# Antibody Fv edits against an Oceanospirillaceae glutaredoxin domain-containing protein

Target sequence: MTQYVLNRLIKVVAMMSVLFSVHGMAQEPLQAKTVQVESEVILFSAEWCGYCKKAKQFLNENDIKFTELDLDKSDDNIDRFEAAGGEGIPYLVVGEQKLAGFDKKDYVKVFRL

Starting Fv, with the heavy chain (HC) and light chain (LC) each numbered sequentially: VH: EVQLLESGGGLVQPGGSLRLSCAASGFTVEDGLMAWVRQAPGKGLEWVSRIFGPNDNIHYADSVKGRFTISRDNSKNTLYLQMNSLRAEDTAVYYCAGGFIPDRGDGSYQAYRGMKHWGQGTLVTVSS VL: DIQMTQSPSSLSASVGDRVTITCRASQSIGSRLAWYQQKPGKAPKLLIYKASILHTGVPSRFSGSGSGTEFSLTISGLQPDDFATYYCQQQSLRGTTFGQGTKVEIK

Structure prediction before any mutation:
Amino acid sequence: MTQYVLNRLIKVVAMMSVLFSVHGMAQEPLQAKTVQVESEVILFSAEWCGYCKKAKQFLNENDIKFTELDLDKSDDNIDRFEAAGGEGIPYLVVGEQKLAGFDKKDYVKVFRL
Amino acid sequence: EVQLLESGGGLVQPGGSLRLSCAASGFTVEDGLMAWVRQAPGKGLEWVSRIFGPNDNIHYADSVKGRFTISRDNSKNTLYLQMNSLRAEDTAVYYCAGGFIPDRGDGSYQAYRGMKHWGQGTLVTVSS
Amino acid sequence: DIQMTQSPSSLSASVGDRVTITCRASQSIGSRLAWYQQKPGKAPKLLIYKASILHTGVPSRFSGSGSGTEFSLTISGLQPDDFATYYCQQQSLRGTTFGQGTKVEIK
């Protein structure tokens, strides 16, 4: 599963050829915006988890698509959580990156916001 | 300090029922992973059931599934084990144990930290 | 359904000895393993969690190692207080299981 993530670095890279001539560029930002890098975003959570609510709020406010795997709703979600190295919730997996707990600064970094 | 106090054990005939209680202090049963663990005379520890989180994520050992029910009363901070259709092999000391305690200070709720807190146990004897 | 097998079932040792108890899981459990000490008539006491992390107040002569399917508990410099039965426990949120126990007796 892949999810589009707003990525300023990719926009910048895609527009590097216009680094000088970006008249307006415009284009640039525009053409760079059509170049999307998708990373699967998975959030392991539970409905009672206050930090999980904060993590979801952050993701929604930044228009980040994600798959929520609630540990209370399925043994398969527990199996995936444990296989991914989860030790607590929220647990965020973004491609190969894994973030334990909700820390706004860490989320800002991983999503390059 | 955390204390867990089991009660409700006793002598019961096969096919009978008992309800065990575990009163907790210094620890909120709603927030934790709570479990019943039993030990037959001269034998090892056997997990019976556990309940986790406010949405009652519950699992049972196969040996008791369909006969035992774990529950809790958060207003009394008490865990229960309703044991029905008792068999001789259910004879054991039953321990209440608590392990997973949410840690809200680091932005997460942590698991896998072992069963830190144990009661002294209550004896259930199933015999005619 | 994860089976935990301890060995040996019992051992005899002297004060000062180094003893090692092993625990094997029927499938990988990562590092989700705890060790307990139990003395007759008493509830178990947590020694180690996450395979190798010493619980607060446990003497440093206790150590744990392993991951996946094979784990060990080592007591370096056995003391009189250490003669007890030891249990491993896999800690999956799906359900937990204990090993059958290892009794450590004075020689």

All structures and effects described here were predicted by modelling, and none was measured experimentally.

## CDR-H3 and the light-chain loops

HC Y109I/LC R32H appeared in the model to impair binding greatly relative to the starting template. In CDR-H3, HC Y109 had packed against target W48, C49 and Y51 and made a backbone hydrogen bond with I89. Isoleucine touched W48 and I89 but lacked that bond. In CDR-L1, histidine gave up the salt bridge and hydrogen bond from LC R32 to target E82. The two edits' effects could not be separated.

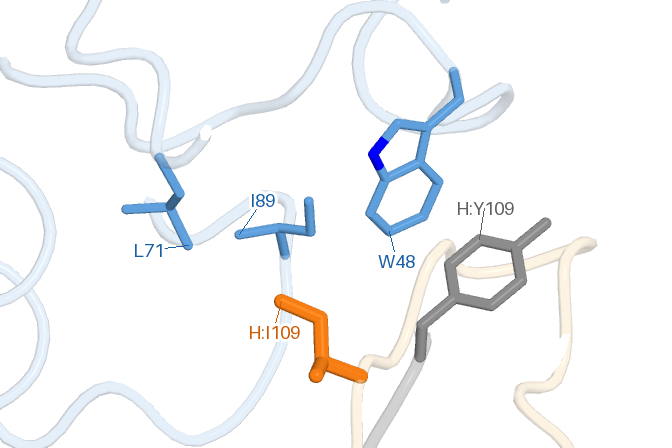
HC Y109I near target W48, L71 and I89, with the old side chain overlaid in gray, the new one in orange and target residues in blue. These views use one predicted model apiece and draw its polar contacts as dashes; the discussion ignores those that don't recur across predictions.

For HC Y109A/LC R94P, the prediction was much weaker binding. Alanine kept the backbone bond to target I89 but packed only against W48. In CDR-L3, LC R94 had lain along target D75, I78 and D79, pairing its charge with D79, whereas proline made no lasting contact. The pose shifted, adding some packing elsewhere but breaking the CDR-H2 hydrogen bonds to target L71 and D75.

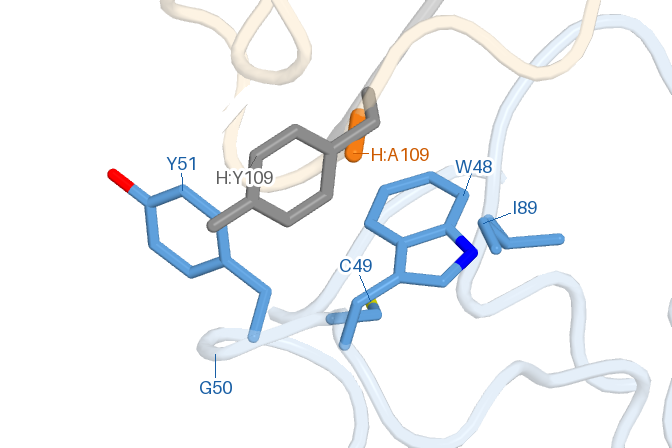
HC Y109A with target W48, C49, G50, Y51 and I89.

HC Y112R/LC K50Y was notable for a large predicted loss of binding. HC Y112 had rested on target F81, E82 and E87 and hydrogen-bonded to E82, while LC K50 in CDR-L2 had formed a salt bridge with E87. The mutant could not be placed reliably, suggesting that the ring, the lysine's charge or both helped position the Fv.

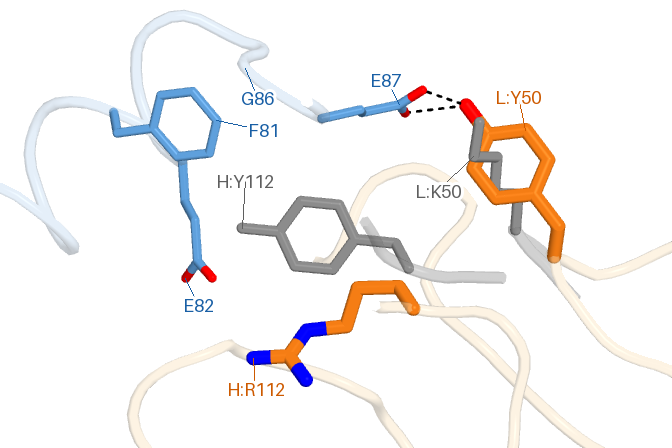
HC Y112R/LC K50Y with target F81, E82, G86 and E87.

The HC F100I/LC R32L mutant was expected to bind far less avidly than the template. HC position 100 had no persistent target contact with either side chain. LC L32, unable to pair with a carboxylate, only grazed target E82. The lost arginine interactions were the likelier cause, although an indirect effect on CDR-H3 remained possible.

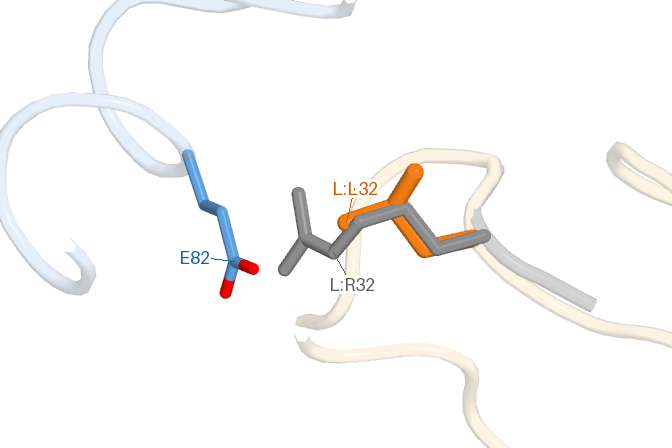
LC R32L with target E82.

HC Y109G/LC L93Y appeared to reduce predicted binding sharply. Glycine removed the side chain that had covered target W48, C49 and Y51. Tyrosine added bulk where LC L93 had packed against target I78 and hydrogen-bonded through its backbone to E82. No dependable pose emerged, so loop flexibility and crowding were only candidate explanations.

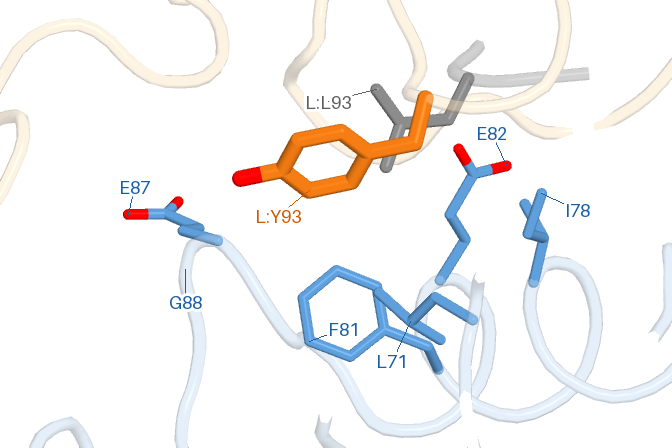
LC L93Y, overlaid on the template pose, with target I78, F81, E82 and neighbouring residues.

With LC R32D/S92G, modelled binding was weaker. Both original residues had hydrogen-bonded to target E82, and neither replacement held a contact. Aspartate also reversed a charge that had complemented E82. Gains elsewhere, including a salt bridge from HC R104 to target E87, evidently did not offset these losses and those of the CDR-H2 hydrogen bonds to target L71 and D75.

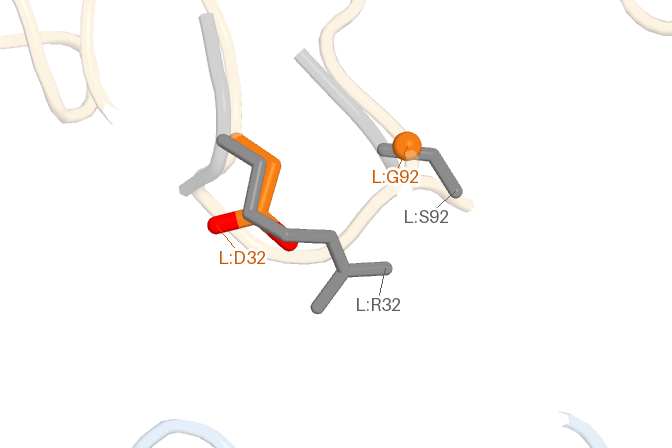
LC R32D/S92G, with the old binder overlaid on the new pose and no target residue near enough to draw.

## The CDR-H3 backbone and its side chains

HC G107P/A111L merited attention for its stronger predicted binding, and became the template. The backbone hydrogen bonds from these positions to target F102 and E87 survived, while proline added packing against target Y51 and leucine against F81 and G88. Covering more nonpolar surface probably helped, and proline may have stiffened the loop, but neither edit was assessed alone.

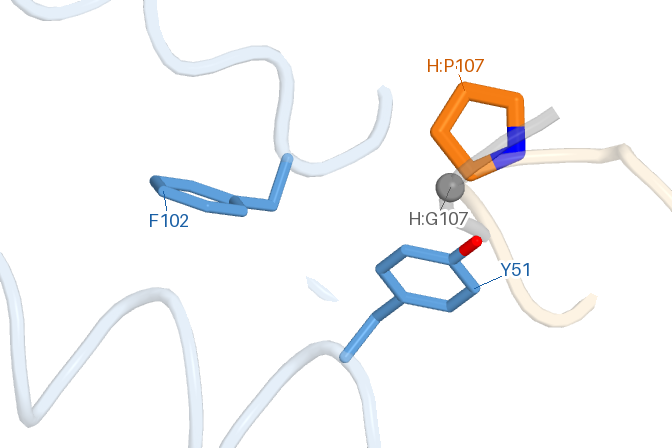
HC G107P with target Y51 and F102.

The HC I101Y/Y109I mutant was predicted to bind more avidly than the new template, and both edits were carried forward. HC position 101 made no sustained target contact before or after. At HC 109, packing moved from target W48 and I89 to W48 and C49, and this time isoleucine retained the backbone bond to I89. These small differences did not explain the gain, but tyrosine was evidently not required in this setting.

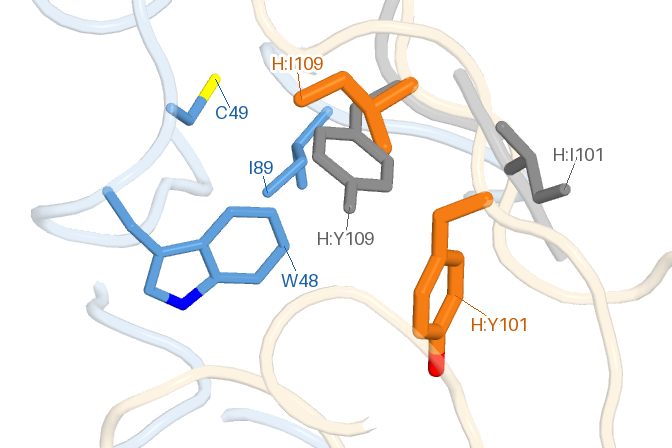
HC I101Y/Y109I with target W48, C49 and I89.

## CDR-L3 and the acidic helix

LC L93Y/R94E appeared, by computation, to impair binding severely, and its pose was uncertain. In the template, LC L93 and R94 both packed against target I78, and the arginine formed salt bridges with D75 and D79. Glutamate would be expected to repel these aspartates, while tyrosine may have fitted poorly in place of leucine.

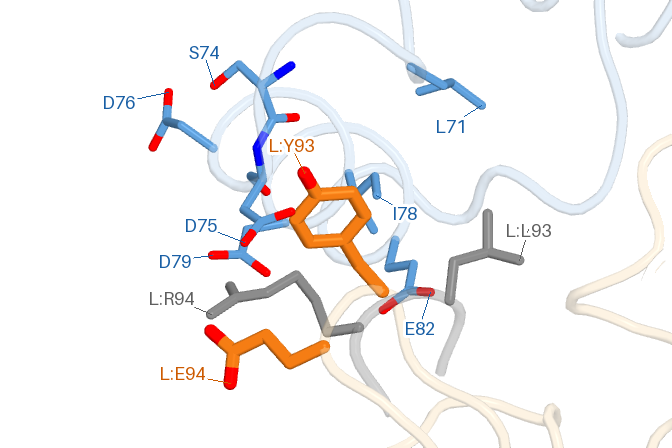
LC L93Y/R94E, overlaid on the template pose, with target D75, I78, D79, E82 and neighbouring residues.

For LC L93K/R94H, the model likewise indicated much poorer binding and no reliable placement. Lysine put a charge where leucine had met hydrophobic target I78. Histidine, shorter than arginine and mostly neutral, was unlikely to preserve the salt bridges to target D75 and D79. Simply moving the positive charge along the loop did not seem sufficient.

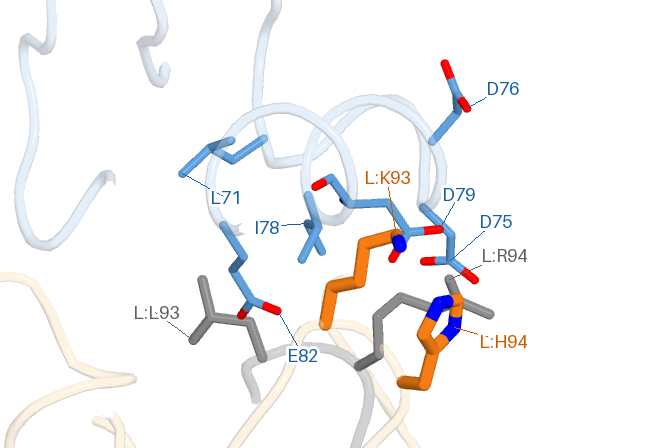
LC L93K/R94H, overlaid on the template pose, with target D75, I78, D79, E82 and neighbouring residues.

## The CDR-H3 tip and neighbouring contacts

HC G105S/D106G was of interest because it left predicted binding about the same, and the template was retained. Both positions only brushed target Y51 before and after, consistent with a peripheral stretch that tolerated small residues.

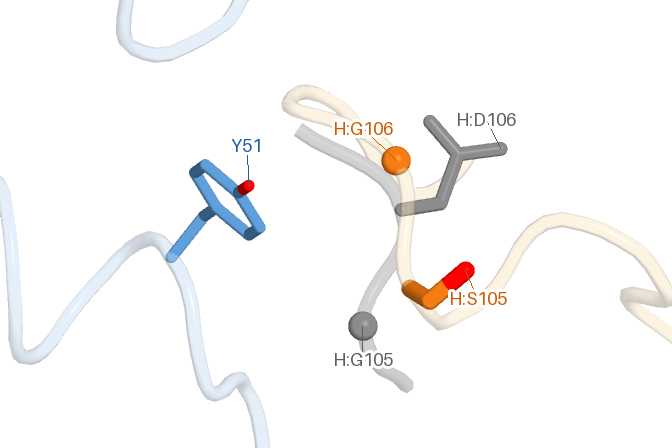
HC G105S/D106G with target Y51.

The HC P107D/LC S31E mutant was expected to bind about as well as the template and was not adopted. Aspartate kept the backbone bond to target F102 and packed against G101 and F102 instead of Y51, while the HC D106 backbone gained a hydrogen bond to Y51. In CDR-L1, glutamate brought a like charge close to target E87. Gains and penalties may have cancelled.

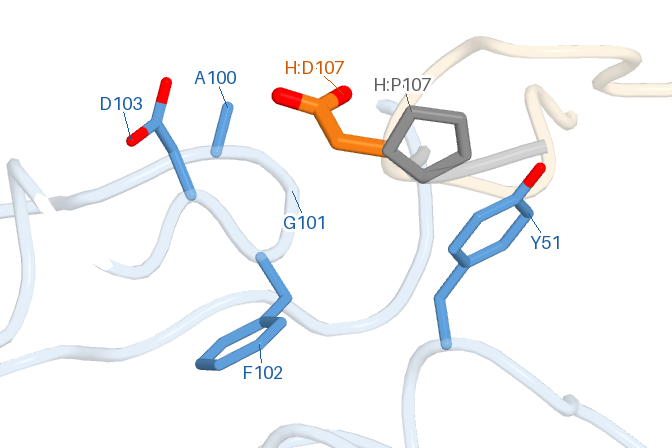
HC P107D with target Y51, A100, G101, F102 and D103.

HC S108M/Y112N appeared to weaken modelled binding greatly, leaving no trustworthy pose. HC S108 had lightly touched target G88, I89, A100 and G101, where methionine may have lacked room. Asparagine could not supply the broad ring that HC Y112 had laid against target F81, E82 and E87. As with the earlier arginine there, the accompanying edit prevented firm attribution.

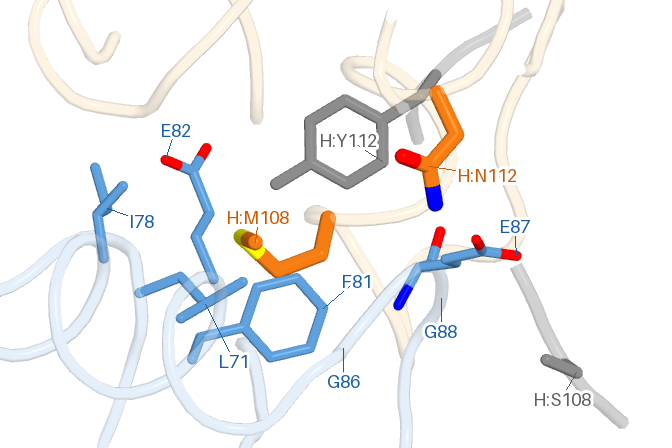
HC S108M/Y112N, overlaid on the template pose, with target F81, E82, E87, G88 and neighbouring residues.

With HC D106S/LC S31T, predicted binding improved, and this mutant became the template. HC position 106 remained at the fringe of target Y51, whereas LC T31 hydrogen-bonded to target E87, which serine had scarcely reached. That bond was a plausible source of the gain, although removing a negative charge from CDR-H3 may also have contributed.

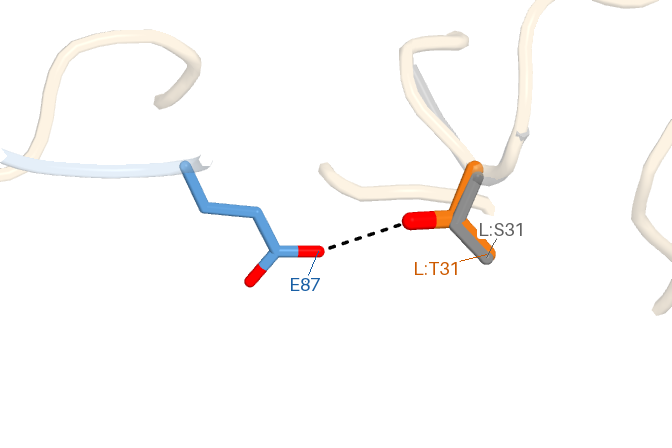
LC S31T with target E87.

HC R104D/LC R94K stood out for a predicted decline in binding, and the template was kept. HC R104 had packed against target W48 and made a backbone hydrogen bond with G50, and aspartate lost these contacts. LC K94 still lay along target D75, I78 and D79 and paired with D79, but no longer with D75. Either loss could have mattered.

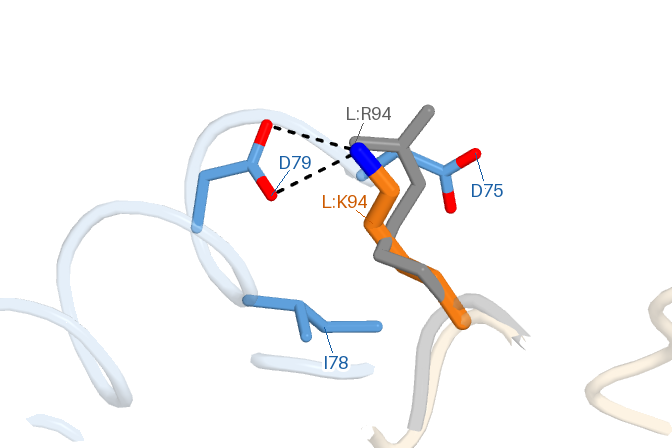
LC R94K with target D75, I78 and D79.

## The interface as a whole

The best design carried HC I101Y/D106S/G107P/Y109I/A111L and LC S31T. It had a confidently modelled interface and was predicted to bind far better than the starting Fv.

Final sequence: VH: EVQLLESGGGLVQPGGSLRLSCAASGFTVEDGLMAWVRQAPGKGLEWVSRIFGPNDNIHYADSVKGRFTISRDNSKNTLYLQMNSLRAEDTAVYYCAGGFYPDRGSPSIQLYRGMKHWGQGTLVTVSS VL: DIQMTQSPSSLSASVGDRVTITCRASQSIGTRLAWYQQKPGKAPKLLIYKASILHTGVPSRFSGSGSGTEFSLTISGLQPDDFATYYCQQQSLRGTTFGQGTKVEIK

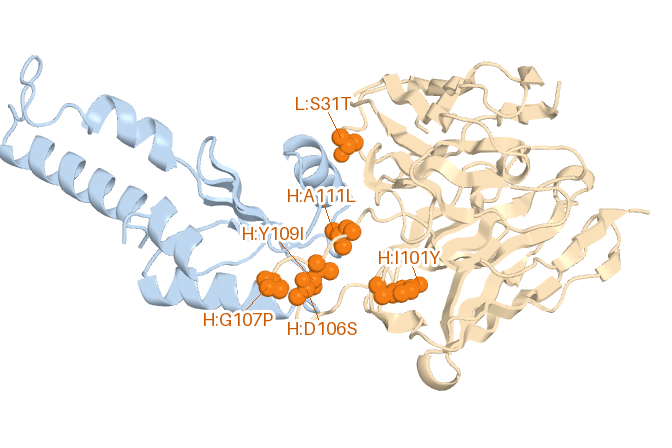
The final complex, with the target in pale blue, the binder in pale orange and side chains that differ from the start as orange spheres.

The predictions favored a CDR-H3 that hydrogen-bonded through its backbone to target G50, E87, I89 and F102 while covering nonpolar surface. HC R104 and I109 lay against target W48, HC P107 against Y51, and HC L111 and Y112 against F81. Proline at HC 107 seemed replaceable, and HC 105 and 106 tolerated small residues. The unedited CDR-H2 added packing on target W48 and hydrogen bonds to L71 and D75.

On the acidic side, the predictions favored positive charges and hydrogen-bond donors: LC R32, LC S92 and HC Y112 for target E82, LC K50 and T31 for E87, and LC R94 for D75 and D79. Between them, target I78 suited the aliphatic LC L93.

Because edits came in pairs, the individual preferences remained inferences. The predictions argued against replacing LC R32, K50, L93 or R94, removing the HC Y112 ring, shrinking HC 109 to alanine or glycine, and reversing the charge of a contacting arginine.